# Designing an antibody against a bacterial MmcQ-like protein

A phenylalanine in a proline-containing loop marks this site on the target, a bacterial MmcQ-like protein. The binder is an antibody Fv, whose residues are always labelled heavy or light; all others belong to the target. Numbering is sequential along each chain. Every structure and binding effect here is a model's prediction, not an experimental finding.

Target sequence: MLQQEIEDYLDLFPEAESGYPFGPEARVYKVLGKMFALLAIHRGELSMTVKGTPADNELLVSQFKGIIPGYHMNKQHWVTVSLESDVNDGMIRDLAAQSYKLVVSTLPKAQQKRLQLLGA

Starting design: VH: QVQLVQSGAEVKKPGASVKVSCKASGYTIEDYALNWMRQAPGQGLEWMGWILGFFDAITYADKFQGRVTFTLDTSISTAYMELSRLRSDDTAVYYCARAPSQDQSHIFAYWGQGTLVTVSS VL: DVVMTQSPLSLPVTLGQPASISCRSSQSLLFEENINFLHWYLQKPGQSPQLLIYLASNRASGVPDRFSGSGSGTDFTLKISRVEAEDVGVYYCMQSFSKPYTFGQGTKLEIK

Co-folded model of the target and the binder:
């Protein structure tokens, strides 16, 4: 998956904003102040770090060479996905969408309702 | 109000290790990046790396890779910097500094008072 | 590593007069045509550094409006419109574009 393709997809989530809180090496996508995706080069490959449940993340890491526990992240709740390995484009999009939903579920209820209206 | 209070001055011999503490008050220590810098006597500032408690992430400047360790004890709101295999050119004042926000982790808004580490035989 | 070069290294100034400090980087600090990863700190005598200006031109909280930052790419300037006695100290520029983050060698501002 190409860098522009994943960036275009991440930009489509309701209220998604991106920036460089750690400098230019990593582009961070946030929804209302909470990170849901991070794009960076990891070991020479474009990679996306996203949130998931510990159970799903453990399974993903066991099944895919291109998925590792979150690099420099809480390893139970984050995975780093190579966009240049054995994970297909559809799955990459699905993992980003799952991360967005999980992060939104941690927001105050009023904010969750506002985002549902914008996404509906 | 945000405050960072560091441990007192230390005198060490070459080959020893030093562990400098940085106690945070006025905020939750793991919520913001904490950067470590040093300043040799009469010299400028040198960045040593950072710890991002909210991501369990650490970066060390290459010069210190293999000799420095950053840790965080959230139960006592305290960060630590440990530098091993000390040399005389490690004599410096060591600083911890907090970022102004989670979105500007590479900027140093609040500084500890500094800890002088002297390495001499 | 990105080398940060400050000029002048020593800056004697008369109270109430303007002051200007230059900072040049060995590579561009401009990202996506609008973000300069360049910051200014002041270290007053016997004190820890304090943030003055971030991202080239933004004043940190509590910094007087007589301090201003400008520049882009490789050339940056800190200006003090009217120097006061409390402005004495060493001024450092710092880049956070590329790790390791690096500081200039410092400019010591003194009152004549």

At the start, heavy Trp50, Leu52, Phe54, Phe55, Ser105 and His106 surround target Phe22, while light Phe31, Phe37 and Phe97 gather around target Pro24. Each trial modifies the baseline, the best design so far.

## The heavy-chain loops

Heavy Gln104, in CDR-H3, only grazes target Pro21. What does heavy Gln104Val do?

Predicted affinity falls sharply, and the variant cannot be placed reliably on the target. So faint a contact does not explain this; perhaps the branched valine disturbs the loop's shape.

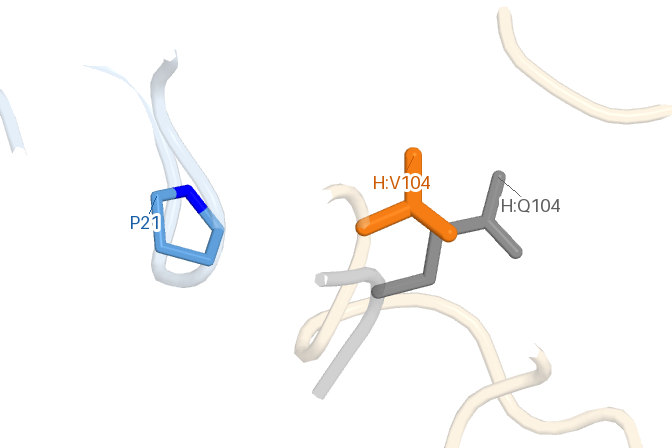
Heavy Gln104Val beside target Pro21, with the old side chain gray, the new one orange and the target blue. These views use one predicted model apiece and draw its polar contacts as dashes; some don't hold up in repeat predictions, and the text doesn't count them.

Heavy Gln102 brushes target Pro21 and Lys30, and heavy Asp103 forms a salt bridge with that lysine. How does heavy Gln102Val + Asp103Tyr fare?

The pair is computed to be highly unfavorable, and no dependable binding geometry emerges. Lost charge pairing or an altered loop could be responsible.

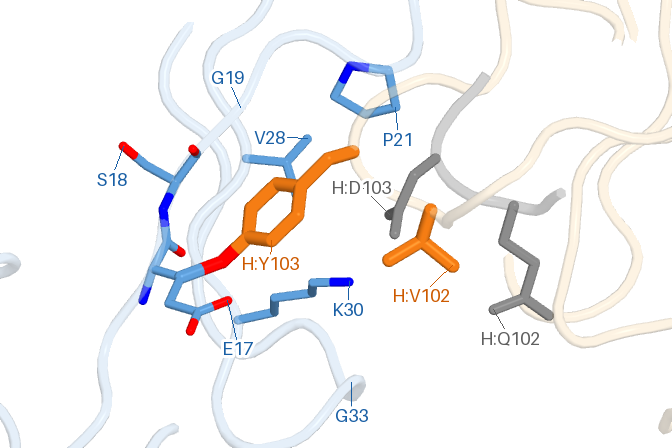
Heavy Gln102Val + Asp103Tyr, with target residues including Pro21 and Lys30.

In CDR-H2, heavy Phe55 lies against target Phe22, Met35 and Met73, while heavy Asp56 skims target His72, Met73 and Asn74. What follows from heavy Phe55Lys + Asp56Thr?

This is predicted to weaken binding greatly, so the starting design remains the baseline. The variant's placement is uncertain, but lysine may be poorly accommodated among those nonpolar side chains.

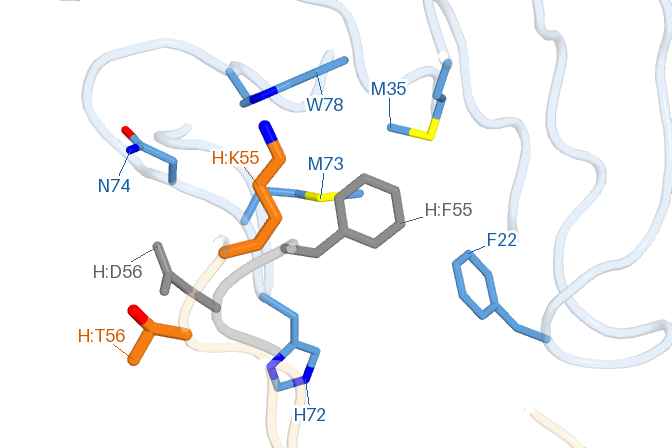
Heavy Phe55Lys + Asp56Thr, overlaid on the earlier pose near target Phe22, Met35 and Met73.

## The Pro24 loop and the Met35 strand

Light Phe37, in CDR-L1, rests on target Gly23 and Pro24. What happens with light Phe37Tyr?

Predicted affinity rises, and the substitution joins the baseline. Tyrosine covers the same residues, whose small or flat surfaces suit a ring. Its hydroxyl gains no evident target partner, so the contacts leave the improvement unexplained.

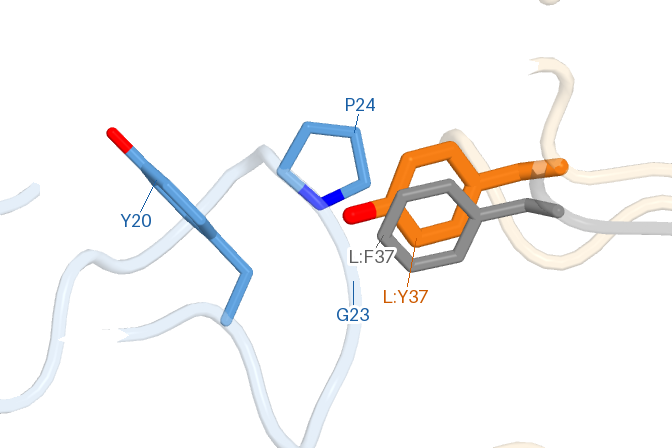
Light Phe37Tyr beside target Tyr20, Gly23 and Pro24.

In this baseline, heavy Phe55 leans on target Met35, and heavy Ala57 just reaches target His72 and Met73. What is the effect of heavy Phe55Asp + Ala57Leu?

The pair is predicted to stabilize the complex greatly, and both are carried forward. Heavy Asp55 still touches target Met35, hydrogen-bonds to its backbone, and makes a backbone-mediated hydrogen bond with target Trp78. Heavy Leu57 nestles against target Met35 and Trp78.

Elsewhere, heavy Phe54 meets target Gly33, heavy Leu52 leaves target Phe22, and heavy Asp103 loses its salt bridge. Hydrogen bonds beside fresh nonpolar packing plausibly outweigh those losses, though neither substitution can be credited alone.

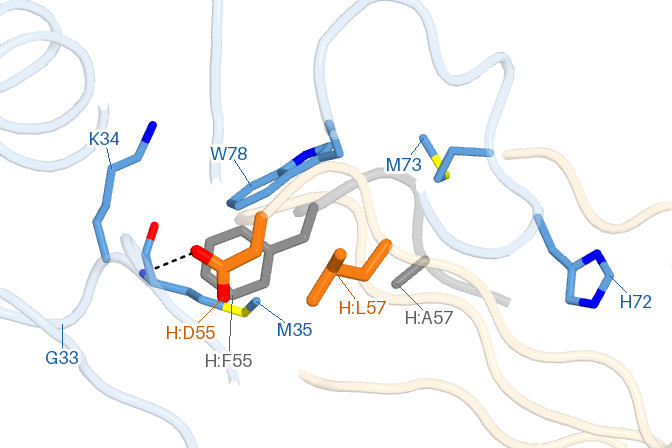
Heavy Phe55Asp + Ala57Leu, with target residues including Gly33, Met35 and Trp78.

## Aromatic side chains across both chains

Heavy Asp103 now only skirts target Tyr20, Pro21 and Lys30, while light Phe31 presses on target Tyr20 and Pro24. How does heavy Asp103Leu + light Phe31Val compare?

It is far inferior by the score and is set aside. Light Val31 keeps target Pro24 but loses Tyr20. Heavy Leu103 makes only glancing contact, although heavy His106 gains packing against target Pro21. Losing the aromatic pairing is a plausible cost.

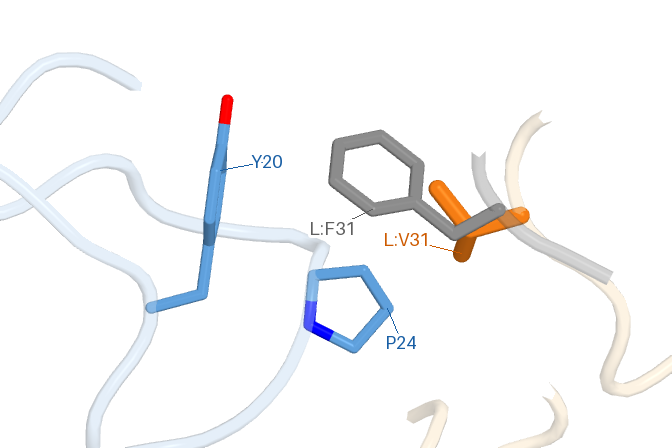
Light Phe31Val beside target Tyr20 and Pro24.

Light Phe97, in CDR-L3, also sits against target Pro24. What does light Phe97Tyr bring?

Predicted affinity is essentially unchanged, so the baseline keeps phenylalanine. Either ring meets the proline, suggesting that the hydroxyl is tolerated but adds little.

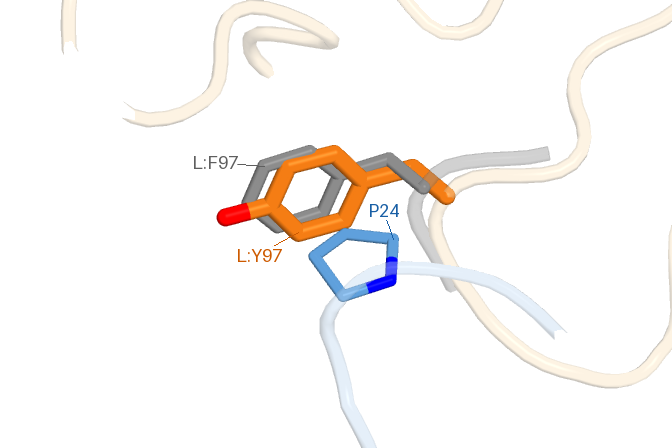
Light Phe97Tyr beside target Pro24.

Heavy Phe54 lies along target Gly33 and Lys34, and light Tyr37 covers target Gly23 and Pro24. What comes of heavy Phe54Asp + light Tyr37Val?

The combination is predicted to destabilize the complex severely and is dropped. No trustworthy arrangement is found. Both positions lose a ring, and this trial alone cannot apportion the damage.

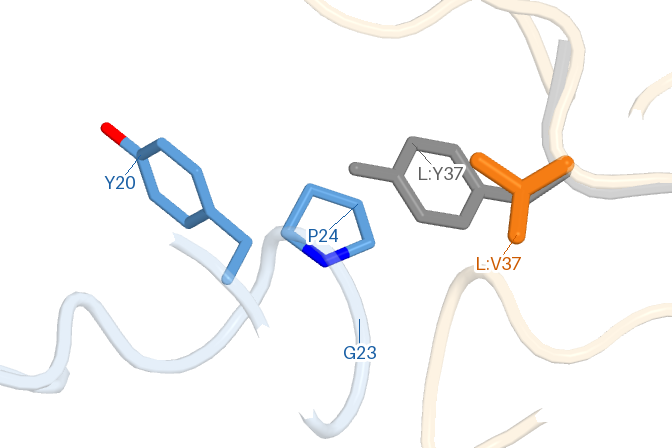
Light Tyr37Val, overlaid on the earlier pose near target Tyr20, Gly23 and Pro24.

## CDR-H2 and its surroundings

Heavy Asp55 hydrogen-bonds with target Met35 and Trp78, while light Phe97 contacts target Pro24. Where does heavy Asp55Ile + light Phe97Val lead?

Predicted affinity falls, and the baseline stands. Light Val97 still reaches the proline. Heavy Ile55 trades the hydrogen bonds for packing against target Phe22, Met35 and Met73.

The interface drifts toward its starting arrangement: heavy Leu52 and Phe54 return to target Phe22, and heavy Asp103 regains its salt bridge. Meanwhile, heavy Phe54 leaves target Gly33 and Lys34, and heavy Leu57 leaves target Met35. Nonpolar contact may be a poor exchange for the hydrogen bonds, though the smaller light-chain residue could also contribute.

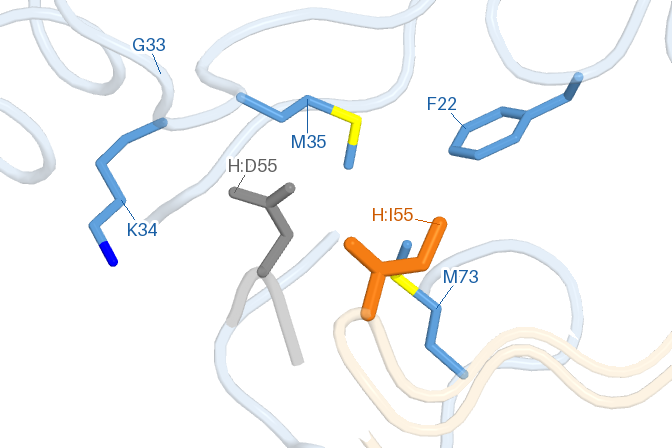
Heavy Asp55Ile, with target residues including Phe22, Met35 and Met73.

Heavy Thr59 has no consistent target contact. What does heavy Thr59Ser change?

The designs are about level by the score, and threonine stays. Serine merely brushes target His72, as might be expected of a peripheral position.

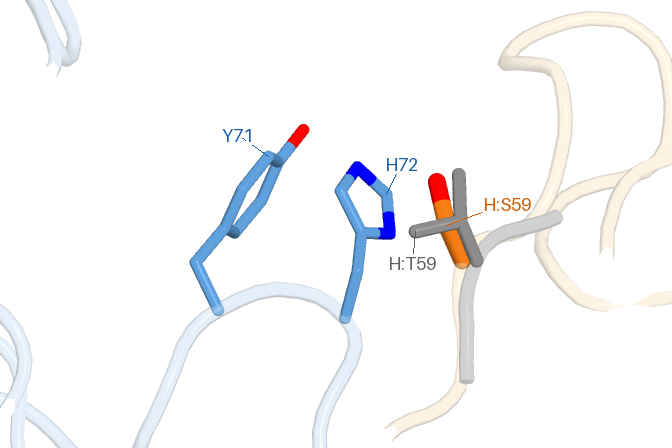
Heavy Thr59Ser near target Tyr71 and His72.

Heavy Phe54 contacts target Gly33 and Lys34, and heavy Leu57 contacts target Met35 and Trp78. How does heavy Phe54Asp + Leu57Ala turn out?

It is computed to be roughly neutral and is not adopted. Heavy Asp54 forms a salt bridge with target Lys34, and heavy Ala57 touches target Met73. Heavy Asp55 gives up target Met35 but pairs with Lys51 and lies against Trp78, while heavy Ala33 meets target Phe22.

New charge pairs may offset the lost contacts. Since heavy Phe54Asp is tolerated here, light Tyr37Val becomes the likelier culprit in their earlier pairing, although the contexts differ.

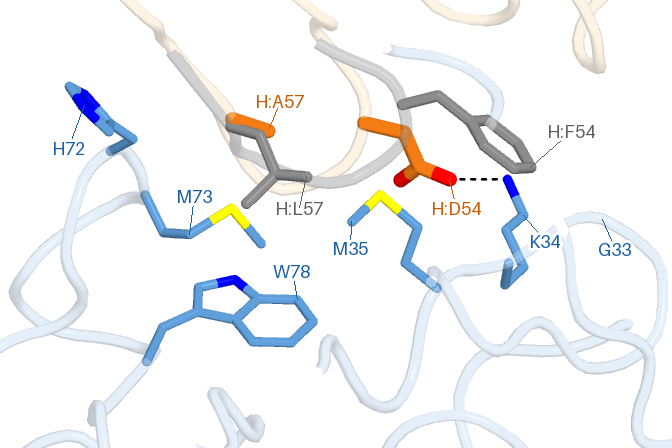
Heavy Phe54Asp + Leu57Ala, with target residues including Lys34, Met35, Met73 and Trp78.

## Around target Tyr20 and Pro21

Heavy Gln102 lightly touches target Pro21 and Lys30. What results from heavy Gln102Lys?

Predicted affinity holds about steady, and glutamine is retained. The contacts remain marginal, so the two lysines can probably keep their charges apart.

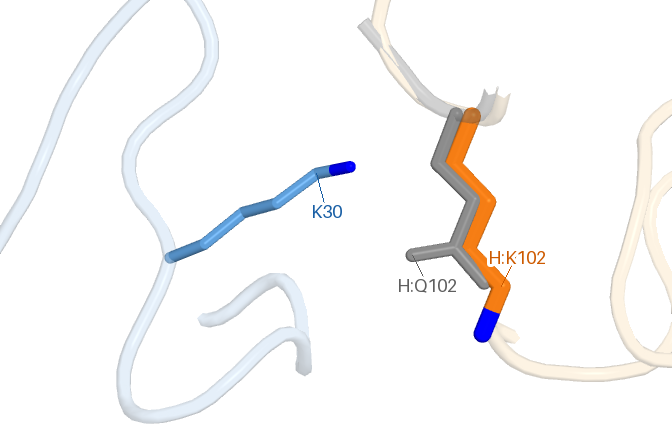
Heavy Gln102Lys near target Lys30.

Near that loosely engaged glutamine, heavy Ser105 fits against target Pro21 and Phe22 and shares a backbone-to-backbone hydrogen bond with the proline. What about heavy Gln102Pro + Ser105Ala?

Binding is predicted to be much the same, leaving the baseline in place. Heavy Ala105 preserves those contacts, presumably because they do not need serine's hydroxyl. Heavy Pro102 stays peripheral, heavy Asp103 recovers its salt bridge, and heavy Phe54 loses target Gly33.

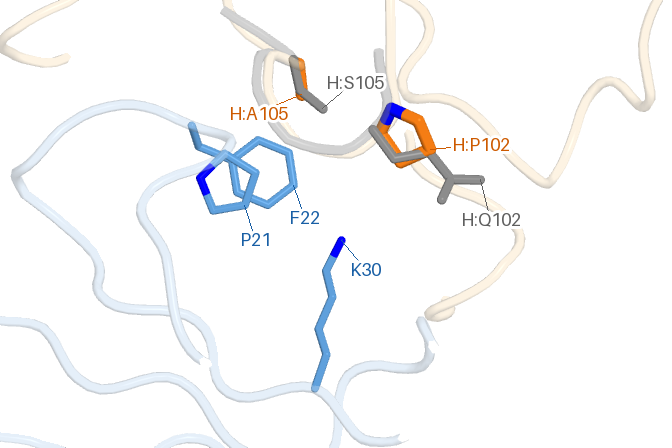
Heavy Gln102Pro + Ser105Ala beside target Pro21, Phe22 and Lys30.

Heavy Asp103 grazes target Tyr20, Pro21 and Lys30, and light Phe31 spans target Tyr20 and Pro24. How does heavy Asp103Gly + light Phe31Gly perform?

It is computed to be unfavorable and is not kept. Heavy Gly103 hardly engages the target, and light Gly31 has no lasting contact. However, light Glu32 now touches and hydrogen-bonds to target Tyr20, which may explain why the setback is milder than with leucine and valine at these positions.

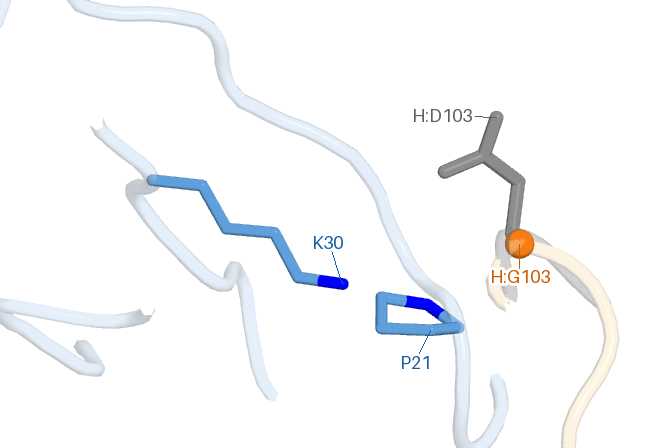
Heavy Asp103Gly near target Pro21 and Lys30.

## The whole interface

The best design combines light Phe37Tyr with heavy Phe55Asp + Ala57Leu. It is far superior to the start by the score, and its interface is predicted with confidence.

Final design: VH: QVQLVQSGAEVKKPGASVKVSCKASGYTIEDYALNWMRQAPGQGLEWMGWILGFDDLITYADKFQGRVTFTLDTSISTAYMELSRLRSDDTAVYYCARAPSQDQSHIFAYWGQGTLVTVSS VL: DVVMTQSPLSLPVTLGQPASISCRSSQSLLFEENINYLHWYLQKPGQSPQLLIYLASNRASGVPDRFSGSGSGTDFTLKISRVEAEDVGVYYCMQSFSKPYTFGQGTKLEIK

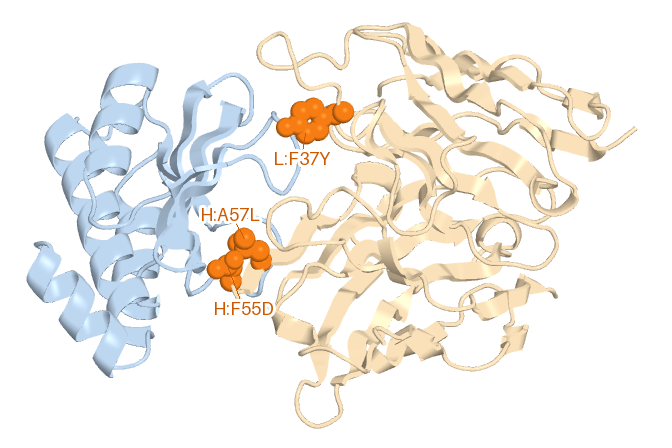
The final complex, with the target pale blue, the binder pale orange and the substituted side chains as orange spheres.

The predictions favor aromatic cover for the target's central loop: heavy Trp50 and His106 against target Phe22, and light Phe31, Tyr37 and Phe97 around target Pro24. Tyrosine is preferred at light 37, while either ring serves at light 97. Heavy Ser105 and His106 hold target Pro21 through backbone hydrogen bonds, and alanine also appears to fit at heavy 105.

At target Met35 and Trp78, the favored combination is a hydrogen-bonding aspartate at heavy 55 with a nonpolar leucine at heavy 57, alongside heavy Asp56 pairing with target Lys51. Aspartate at heavy 54 with alanine at heavy 57 is a comparable alternative, and heavy 59 and 102 allow some variation.

The predictions argue against valine at heavy 104. Less certainly, because the evidence comes from paired substitutions, they discourage shrinking the light-chain rings, replacing heavy Asp103, or placing lysine or isoleucine at heavy 55.